The binder covered a surface of single-stranded DNA-binding protein made mostly of β-strands, where exposed aromatic side chains lay among charged and polar ones. All structures and binding outcomes described here came from computation, not measurement.

Target sequence: MAGSVNKVILVGNLGQDPEIRSFSNGGQVANLSIATSESWKDKNSGERRERTEWHRVAIMSEPLVRVAQNYLKKGSKVYIEGQLETRKWQDKDGNDRYTTEVVLRPFRSELTMLDSRGGGDNMGGGYGQQISGGSGGMNEDRGGGGGRDFELDDEIPF

Starting design: SLEELYEMLMMEEYAHFYNGKVDERREKAVAAGADPDDPPAEVFGPLTEEEMREFMEWFMPFFMEYLRSL

In silico complex, binder last:
Amino acid sequence: MAGSVNKVILVGNLGQDPEIRSFSNGGQVANLSIATSESWKDKNSGERRERTEWHRVAIMSEPLVRVAQNYLKKGSKVYIEGQLETRKWQDKDGNDRYTTEVVLRPFRSELTMLDSRGGGDNMGGGYGQQISGGSGGMNEDRGGGGGRDFELDDEIPF
Amino acid sequence: SLEELYEMLMMEEYAHFYNGKVDERREKAVAAGADPDDPPAEVFGPLTEEEMREFMEWFMPFFMEYLRSL
Repeated sequence: MAGSVNKVILVGNLGQDPEIRSFSNGGQVANLSIATSESWKDKNSGERRERTEWHRVAIMSEPLVRVAQNYLKKGSKVYIEGQLETRKWQDKDGNDRYTTEVVLRPFRSELTMLDSRGGGDNMGGGYGQQISGGSGGMNEDRGGGGGRDFELDDEIPF
Repeated sequence: SLEELYEMLMMEEYAHFYNGKVDERREKAVAAGADPDDPPAEVFGPLTEEEMREFMEWFMPFFMEYLRSL
């Protein structure tokens, strides 16, 4: 890259099963919706706060599409590297709309499964059992919102 | 080849169109009161037959205009 960098890294969970589309040339694309969440304590109030961002991810690398098709599902945790792209499109009413995506193109992308039971070679095969390091206590502070995944009693020893 | 170009552009534009529809669906759901942090599952579902038809009807003129710009 001659004087610029365009790289996005996301670690998050799929909101739905991958949307896979096959084309007549044998090519495929996969679309993922990935959630990332942050939580923190408000310095003044001590209250837990939480924010979730939803990211559109398009996979155009055939090997990674196959990984998504065969191994990813709603709730799967992944690490990805891709490029940020914004594209204009027109809705059926004729209005211009813009969508920002993280695009995984051949040779410039990574997809790594972080779910130990569904993990691929990228996670070091053979890791199959998640070890809960603690019960009865919070592993870490949860976000304060009510819309997040609430199963925090699992600890993943990576 | 022209066929290869057609298929490559269709794959690219399909992904973009789909993600635009997901954005649109999410915006509508949130405006109707959905939790922005936990959108309804249908927001992320596949394109409907109508939406797919809309894509194909849009794509052909787009491709023809692209060829004219070369």

The 70-residue minibinder laid its first helix across the target from Phe23 and Val29, past Asn31, Arg87 and Glu101, to Arg56 and Trp89. The loop that followed reached the target's Gln16, Ser33 and Trp54, while the second helix made little contact.

## Step 1: M11L and F44R

M11L with F44R gave a far poorer predicted binder than the starting design, which remained the current lead. Binder Met11 had rested against target Phe23 and Val29, and binder Phe44 against target Gln16, Ser33 and Trp54. The variant could not be placed reliably; either a branched side chain or a new charge may have disturbed that packing.

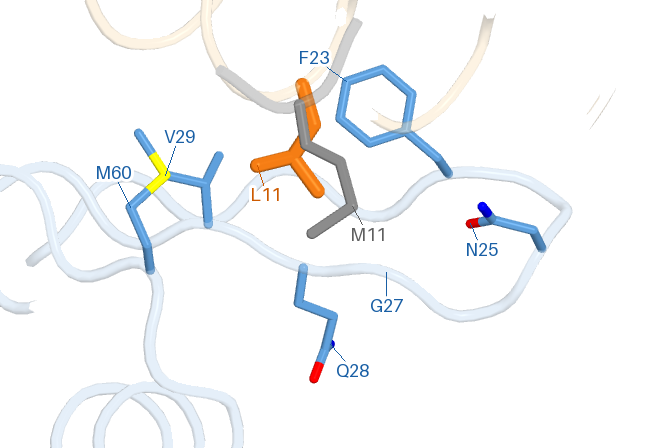
M11L near target Phe23 and Val29, with the old side chain gray, the new one orange and target residues blue. Here and below, any dashes link polar atoms that lie close in one sampled model; the text goes by what most predictions agree on, which may be fewer bonds.

## Step 2: H16Q and D38Y

H16Q and D38Y made a much poorer predicted binder and were dropped. Binder His16 had lain against target Arg87 and hydrogen-bonded to target Glu101, whereas binder Asp38 had no steady partner. Losing the histidine ring seemed the likelier cause, though no dependable complex emerged.

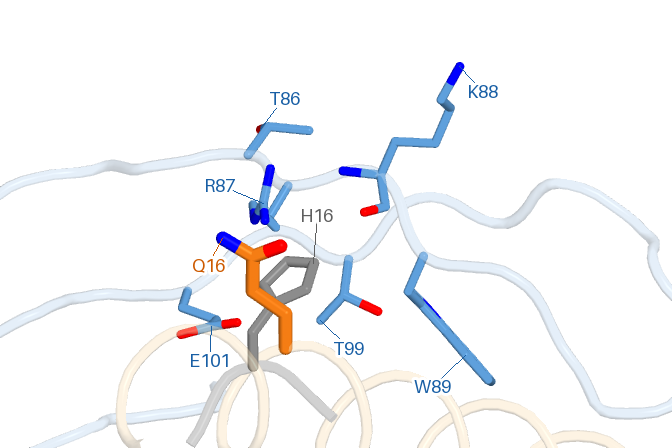
H16Q overlaid on the earlier pose, near target Arg87 and Glu101.

## Step 3: V43I and R68E

With V43I and R68E, the design was an essentially unchanged predicted binder, and the current lead stayed. Neither binder position steadily touched the target before or after, which probably explained why even a charge reversal was tolerated.

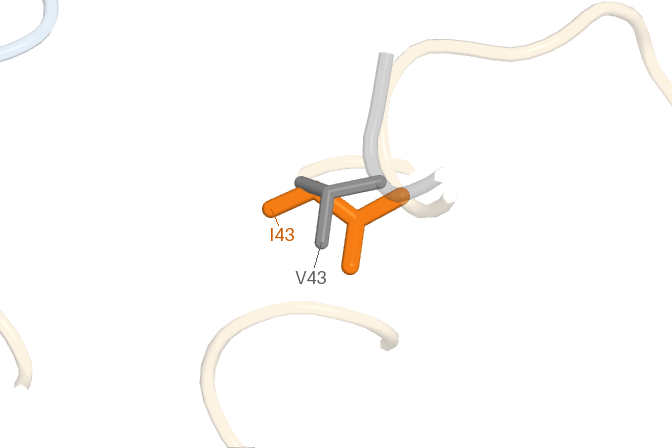
V43I, with no target residue close enough to draw.

## Step 4: P36N and P39Y

P36N and P39Y produced a better predicted binder, which became the current lead. Binder Pro36 had only grazed target Trp54, but Asn36 hydrogen-bonded to it through the backbone, and Tyr39 kept the packing that Pro39 had supplied. Binder Ala15 also gained contacts with target Val29 and Asn31. A less constrained loop may have settled more comfortably, although neither substitution was tested alone.

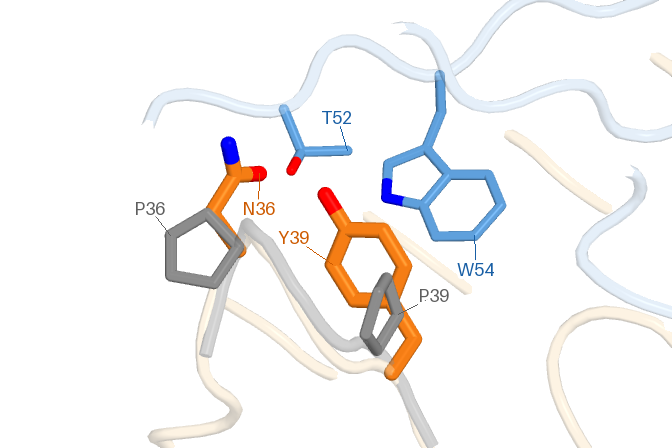
P36N and P39Y beside target Thr52 and Trp54.

## Step 5: E13H and R26K

The variant carrying E13H and R26K was a far poorer predicted binder and was set aside. Binder Glu13 had formed a salt bridge with target Arg87, which histidine could not replace, while binder Arg26 had merely brushed target Trp54. Without a reliable placement, the lost charge remained only a plausible cause.

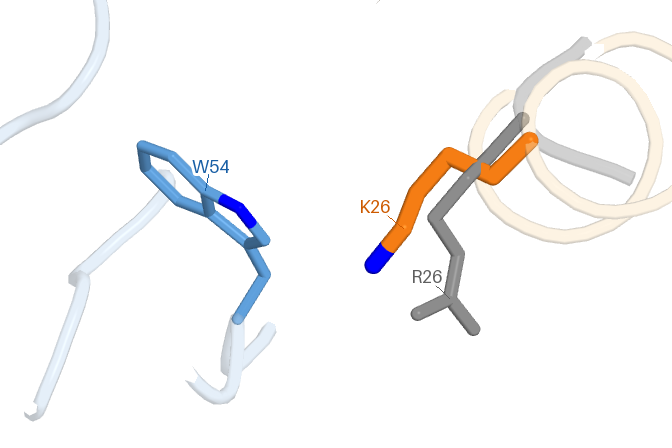
R26K beside target Trp54.

## Step 6: Y39V and E54A

Y39V plus E54A yielded a poorer predicted binder, so neither was kept. Binder Val39 still met target Trp54, but binder Ala54 lost the glutamate's faint contact with target Lys92. Farther away, binder Ala15 lost its contacts with target Val29, Asn31 and Met60, suggesting that the helix had shifted.

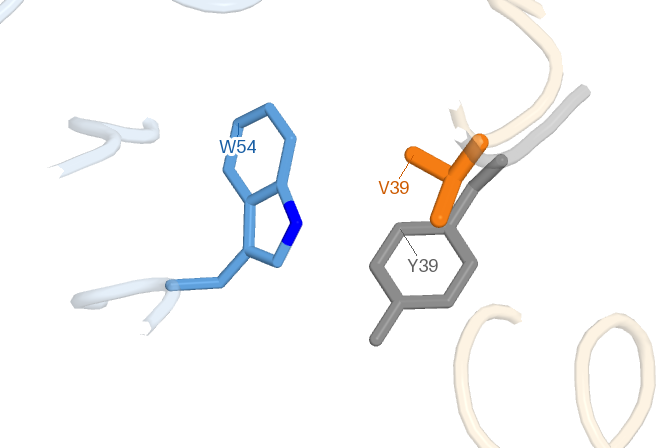
Y39V next to target Trp54.

## Step 7: N19L and E24W

N19L and E24W were discarded as a much poorer predicted binder, with no convincing position on the target. Binder Asn19 had hydrogen-bonded to target Asn31 and Glu101, which a leucine side chain cannot do. Replacing binder Glu24 removed a like charge near target Asp91, but tryptophan may have crowded target Trp89 and Arg97.

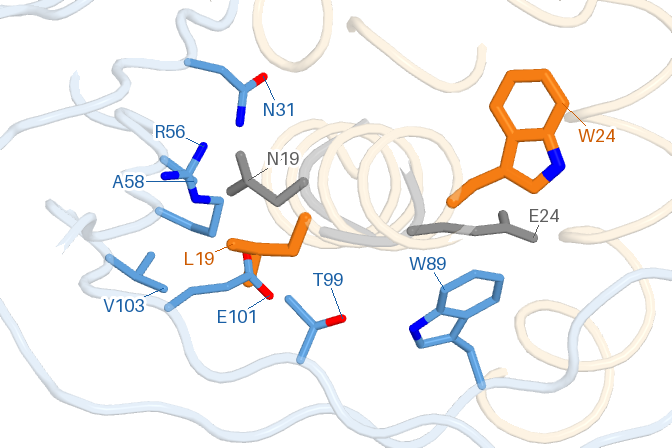
N19L and E24W overlaid on the earlier pose, near target Asn31, Arg56, Trp89 and Glu101.

## Step 8: E13Q and K21Y

Combining E13Q with K21Y gave a far poorer predicted binder, leaving the current lead in place. Binder Glu13's salt bridge to target Arg87 faded to a glancing contact, as did the packing of binder position 21 against target Trp89. Binder Glu12 and Phe17 picked up those respective partners, apparently without making up the loss.

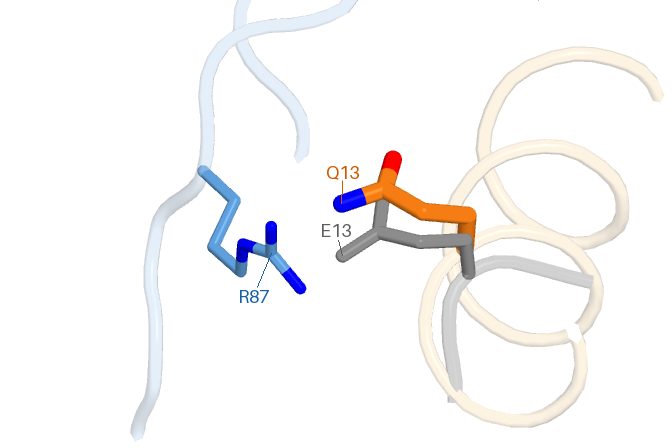
E13Q beside target Arg87.

## Step 9: F17P and F44L

F17P and F44L resulted in a much poorer predicted binder and went no further. Binder Phe17 had hardly reached target Arg87, but proline there probably disrupted the main helix. Leucine at binder position 44 may also have fitted less well by target Ser33 and Trp54; the modelled complex was too uncertain to tell.

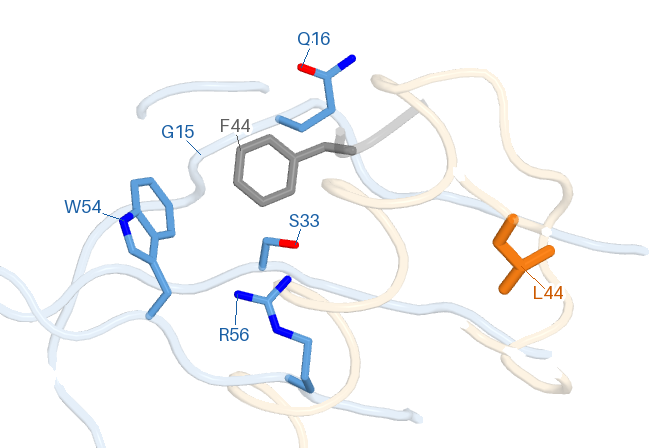
F44L overlaid on the earlier pose, near target Gln16, Ser33 and Trp54.

## Step 10: H16R and W58Y

With H16R and W58Y, the design became a far poorer predicted binder and was not retained. No reliable arrangement was found. Arginine in place of binder His16 would have brought a long, positive side chain beside target Arg87, a possible repulsion. Binder Trp58 had only skimmed that same residue.

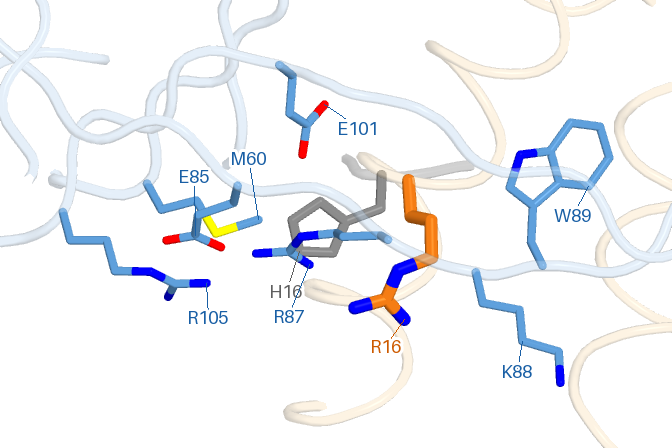
H16R among target Glu85, Arg87 and Glu101.

## Step 11: Y6F and F44M

Y6F and F44M gave a far better predicted binder, and both entered the current lead. Binder position 6 made no steady target contact in either form. Binder Met44 kept target Gln16 but exchanged Ser33 and Trp54 for Leu32, while binder Tyr39 gained hydrogen bonds to target Gln16 and Ser33. Flexible methionine may have let the loop seat more closely, though a contribution from Y6F could not be excluded.

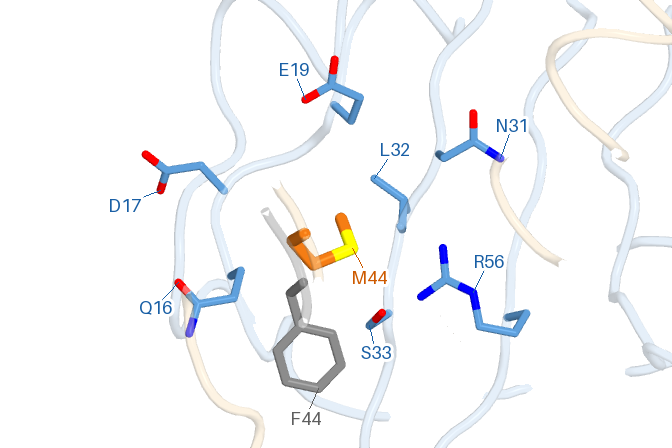
F44M near target Gln16, Leu32 and Ser33.

## Step 12: E13Q and P40R

E13Q, now paired with P40R, made a much poorer predicted binder, and the current lead stood. Binder Gln13 offered target Arg87 a hydrogen bond instead of a salt bridge, while binder position 40 stayed at the fringe of target Gln16. Binder Ala15 lost target Val29 and Asn31. Alongside steps 5 and 8, this suggested that the negative charge at position 13 mattered.

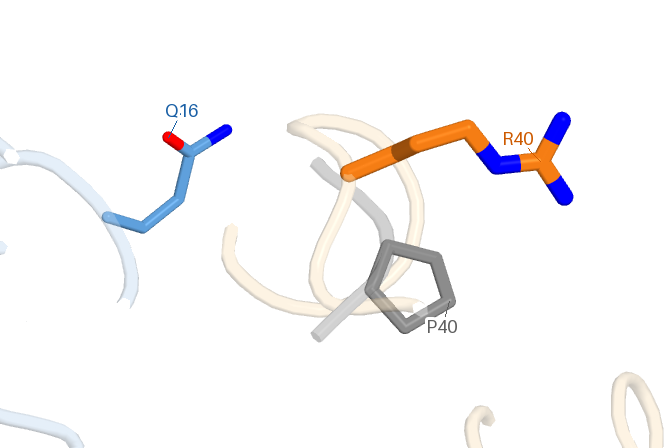
P40R beside target Gln16.

## Step 13: H16F and D23Q

The pair H16F and D23Q produced a far poorer predicted binder and was dropped. Binder Phe16 still lay against target Arg87 and Glu101 but lacked histidine's hydrogen bond to the latter. Binder Gln23 kept a hydrogen bond to target Thr99 but lost contact with target Arg56. Either loss could have been responsible.

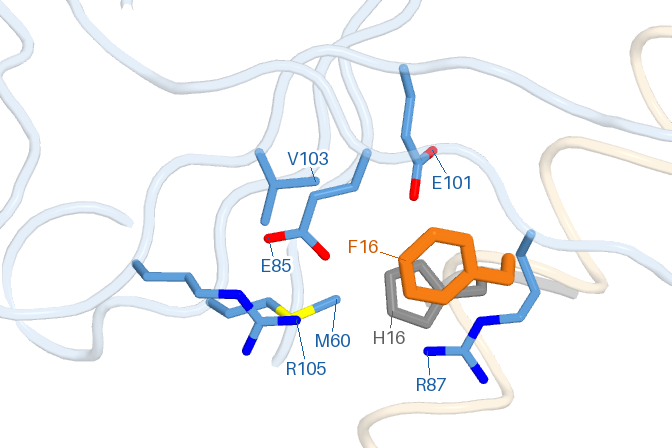
H16F near target Glu85, Arg87 and Glu101.

## Step 14: Y18E and A41G

Y18E with A41G was a much poorer predicted binder, could not be positioned with confidence, and was discarded. Binder Tyr18 had covered target Glu19 and Asn31, so glutamate would have removed a ring and faced a like charge. Binder Ala41 had only grazed target Gln16, though glycine may have loosened the loop.

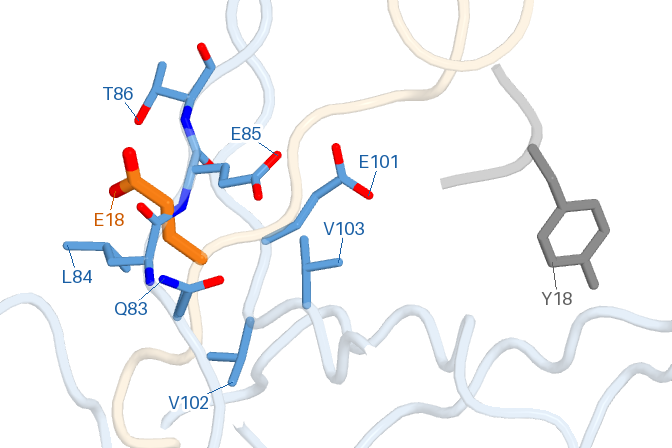
Y18E overlaid on the earlier pose, with target Glu85, Glu101 and Val103.

## Step 15: Y18P and D38A

Y18P and D38A also gave a far poorer predicted binder and were not kept. Proline removed binder Tyr18's ring from beside target Glu19 and Asn31 and probably distorted the helix, although no trustworthy complex was available. Binder Asp38 had no lasting target contact to lose.

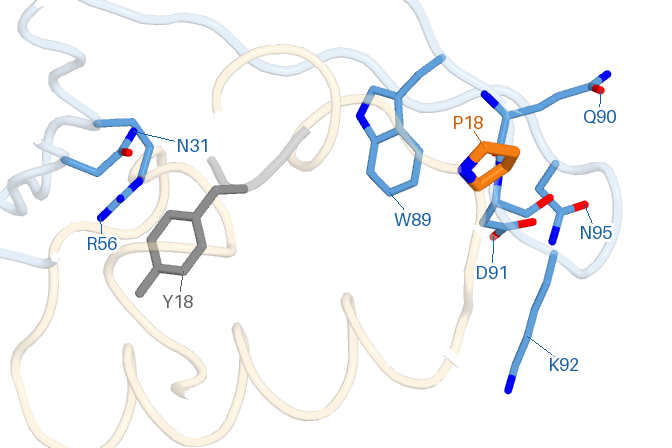
Y18P overlaid on the earlier pose, with target Asn31, Arg56 and Trp89.

## Step 16: A15Y and Y39M

A15Y and Y39M led to a much poorer predicted binder with no settled placement, so the current lead held. Binder Ala15 had sat against target Val29 and Met60, its backbone bonded to target Asn31, probably leaving no room for tyrosine. Methionine also lacked the hydroxyl of binder Tyr39, which had hydrogen-bonded to target Ser33 and Arg56.

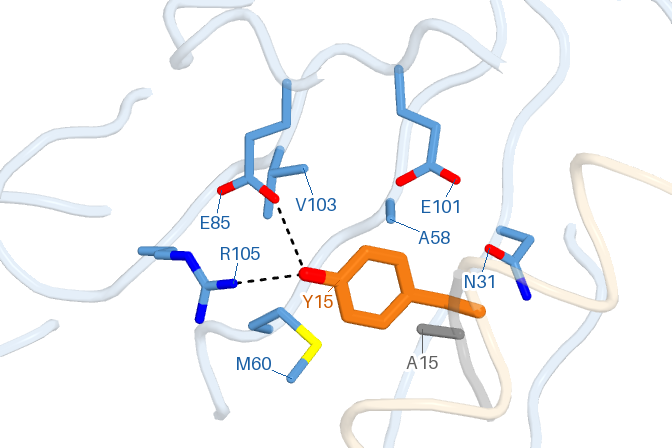
A15Y among target Asn31, Ala58 and Met60.

## Step 17: R26M and Y39P

R26M and Y39P made a better predicted binder and were carried forward, restoring the original proline. Both binder positions still lay against target Trp54, and binder Met44 gained contact with target Ser33. Tyr39's hydrogen bonds disappeared, so they were evidently dispensable here. Methionine may have suited the tryptophan ring, but the contacts did not clearly explain the gain.

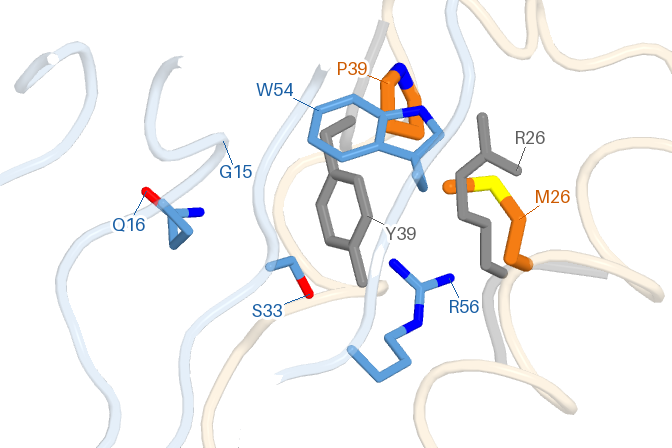
R26M and Y39P near target Ser33, Trp54 and Arg56.

## Step 18: M11H and A41M

With M11H and A41M, the design was a poorer predicted binder, and neither substitution was adopted. Binder His11 kept target Phe23, Gly27 and Val29 and added a hydrogen bond to Asn25, but lost Gln28. Binder position 41 retained its backbone bond to target Gln16. The patch around position 11 may have preferred a flexible, nonpolar chain.

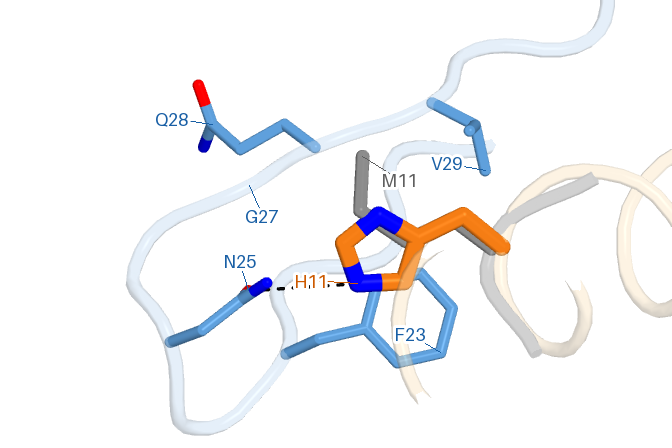
M11H near target Phe23, Asn25 and Val29.

## The final design

The best design came from step 17. It carried Y6F, R26M, P36N and F44M and was a far better predicted binder than the start, with a confidently modelled interface.

Final sequence: SLEELFEMLMMEEYAHFYNGKVDERMEKAVAAGADNDDPPAEVMGPLTEEEMREFMEWFMPFFMEYLRSL

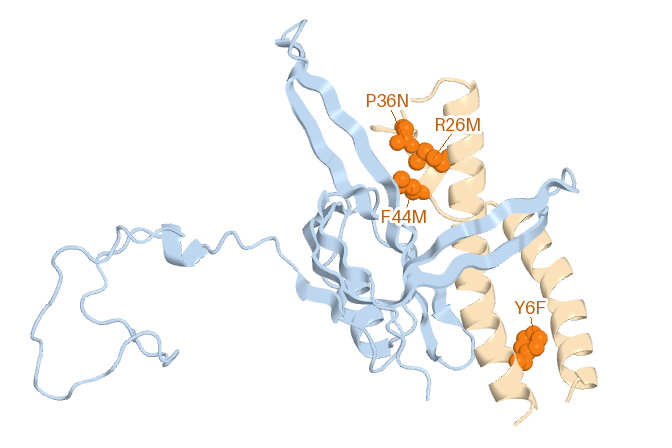
The final complex, with the target pale blue, the binder pale orange and side chains that differ from the start as orange spheres.

## What the predictions favored

Substitutions came in pairs, so preferences at single positions remained inferences. The binder's first helix carried most of the interface. There the predictions favored nonpolar Met11 against target Phe23 and Val29, negative Glu13 opposite target Arg87, small Ala15 by target Met60, and aromatic Tyr18 over target Glu19 and Asn31. Binder His16 and Asn19 supplied hydrogen bonds to target Glu101, and acidic Glu12, Asp23 and Glu27 paired with target Arg105, Arg56 and Arg97.

Around target Trp54 and Gln16, the predictions favored binder methionines at 26 and 44, a backbone hydrogen bond from Asn36, and a packing ring at 39, whether proline or tyrosine. They disfavored proline within the first helix, bulk at 15, loss of the charge at 13 or the hydrogen bonds at 16 and 19, and new like charges beside target Arg87 or Glu19.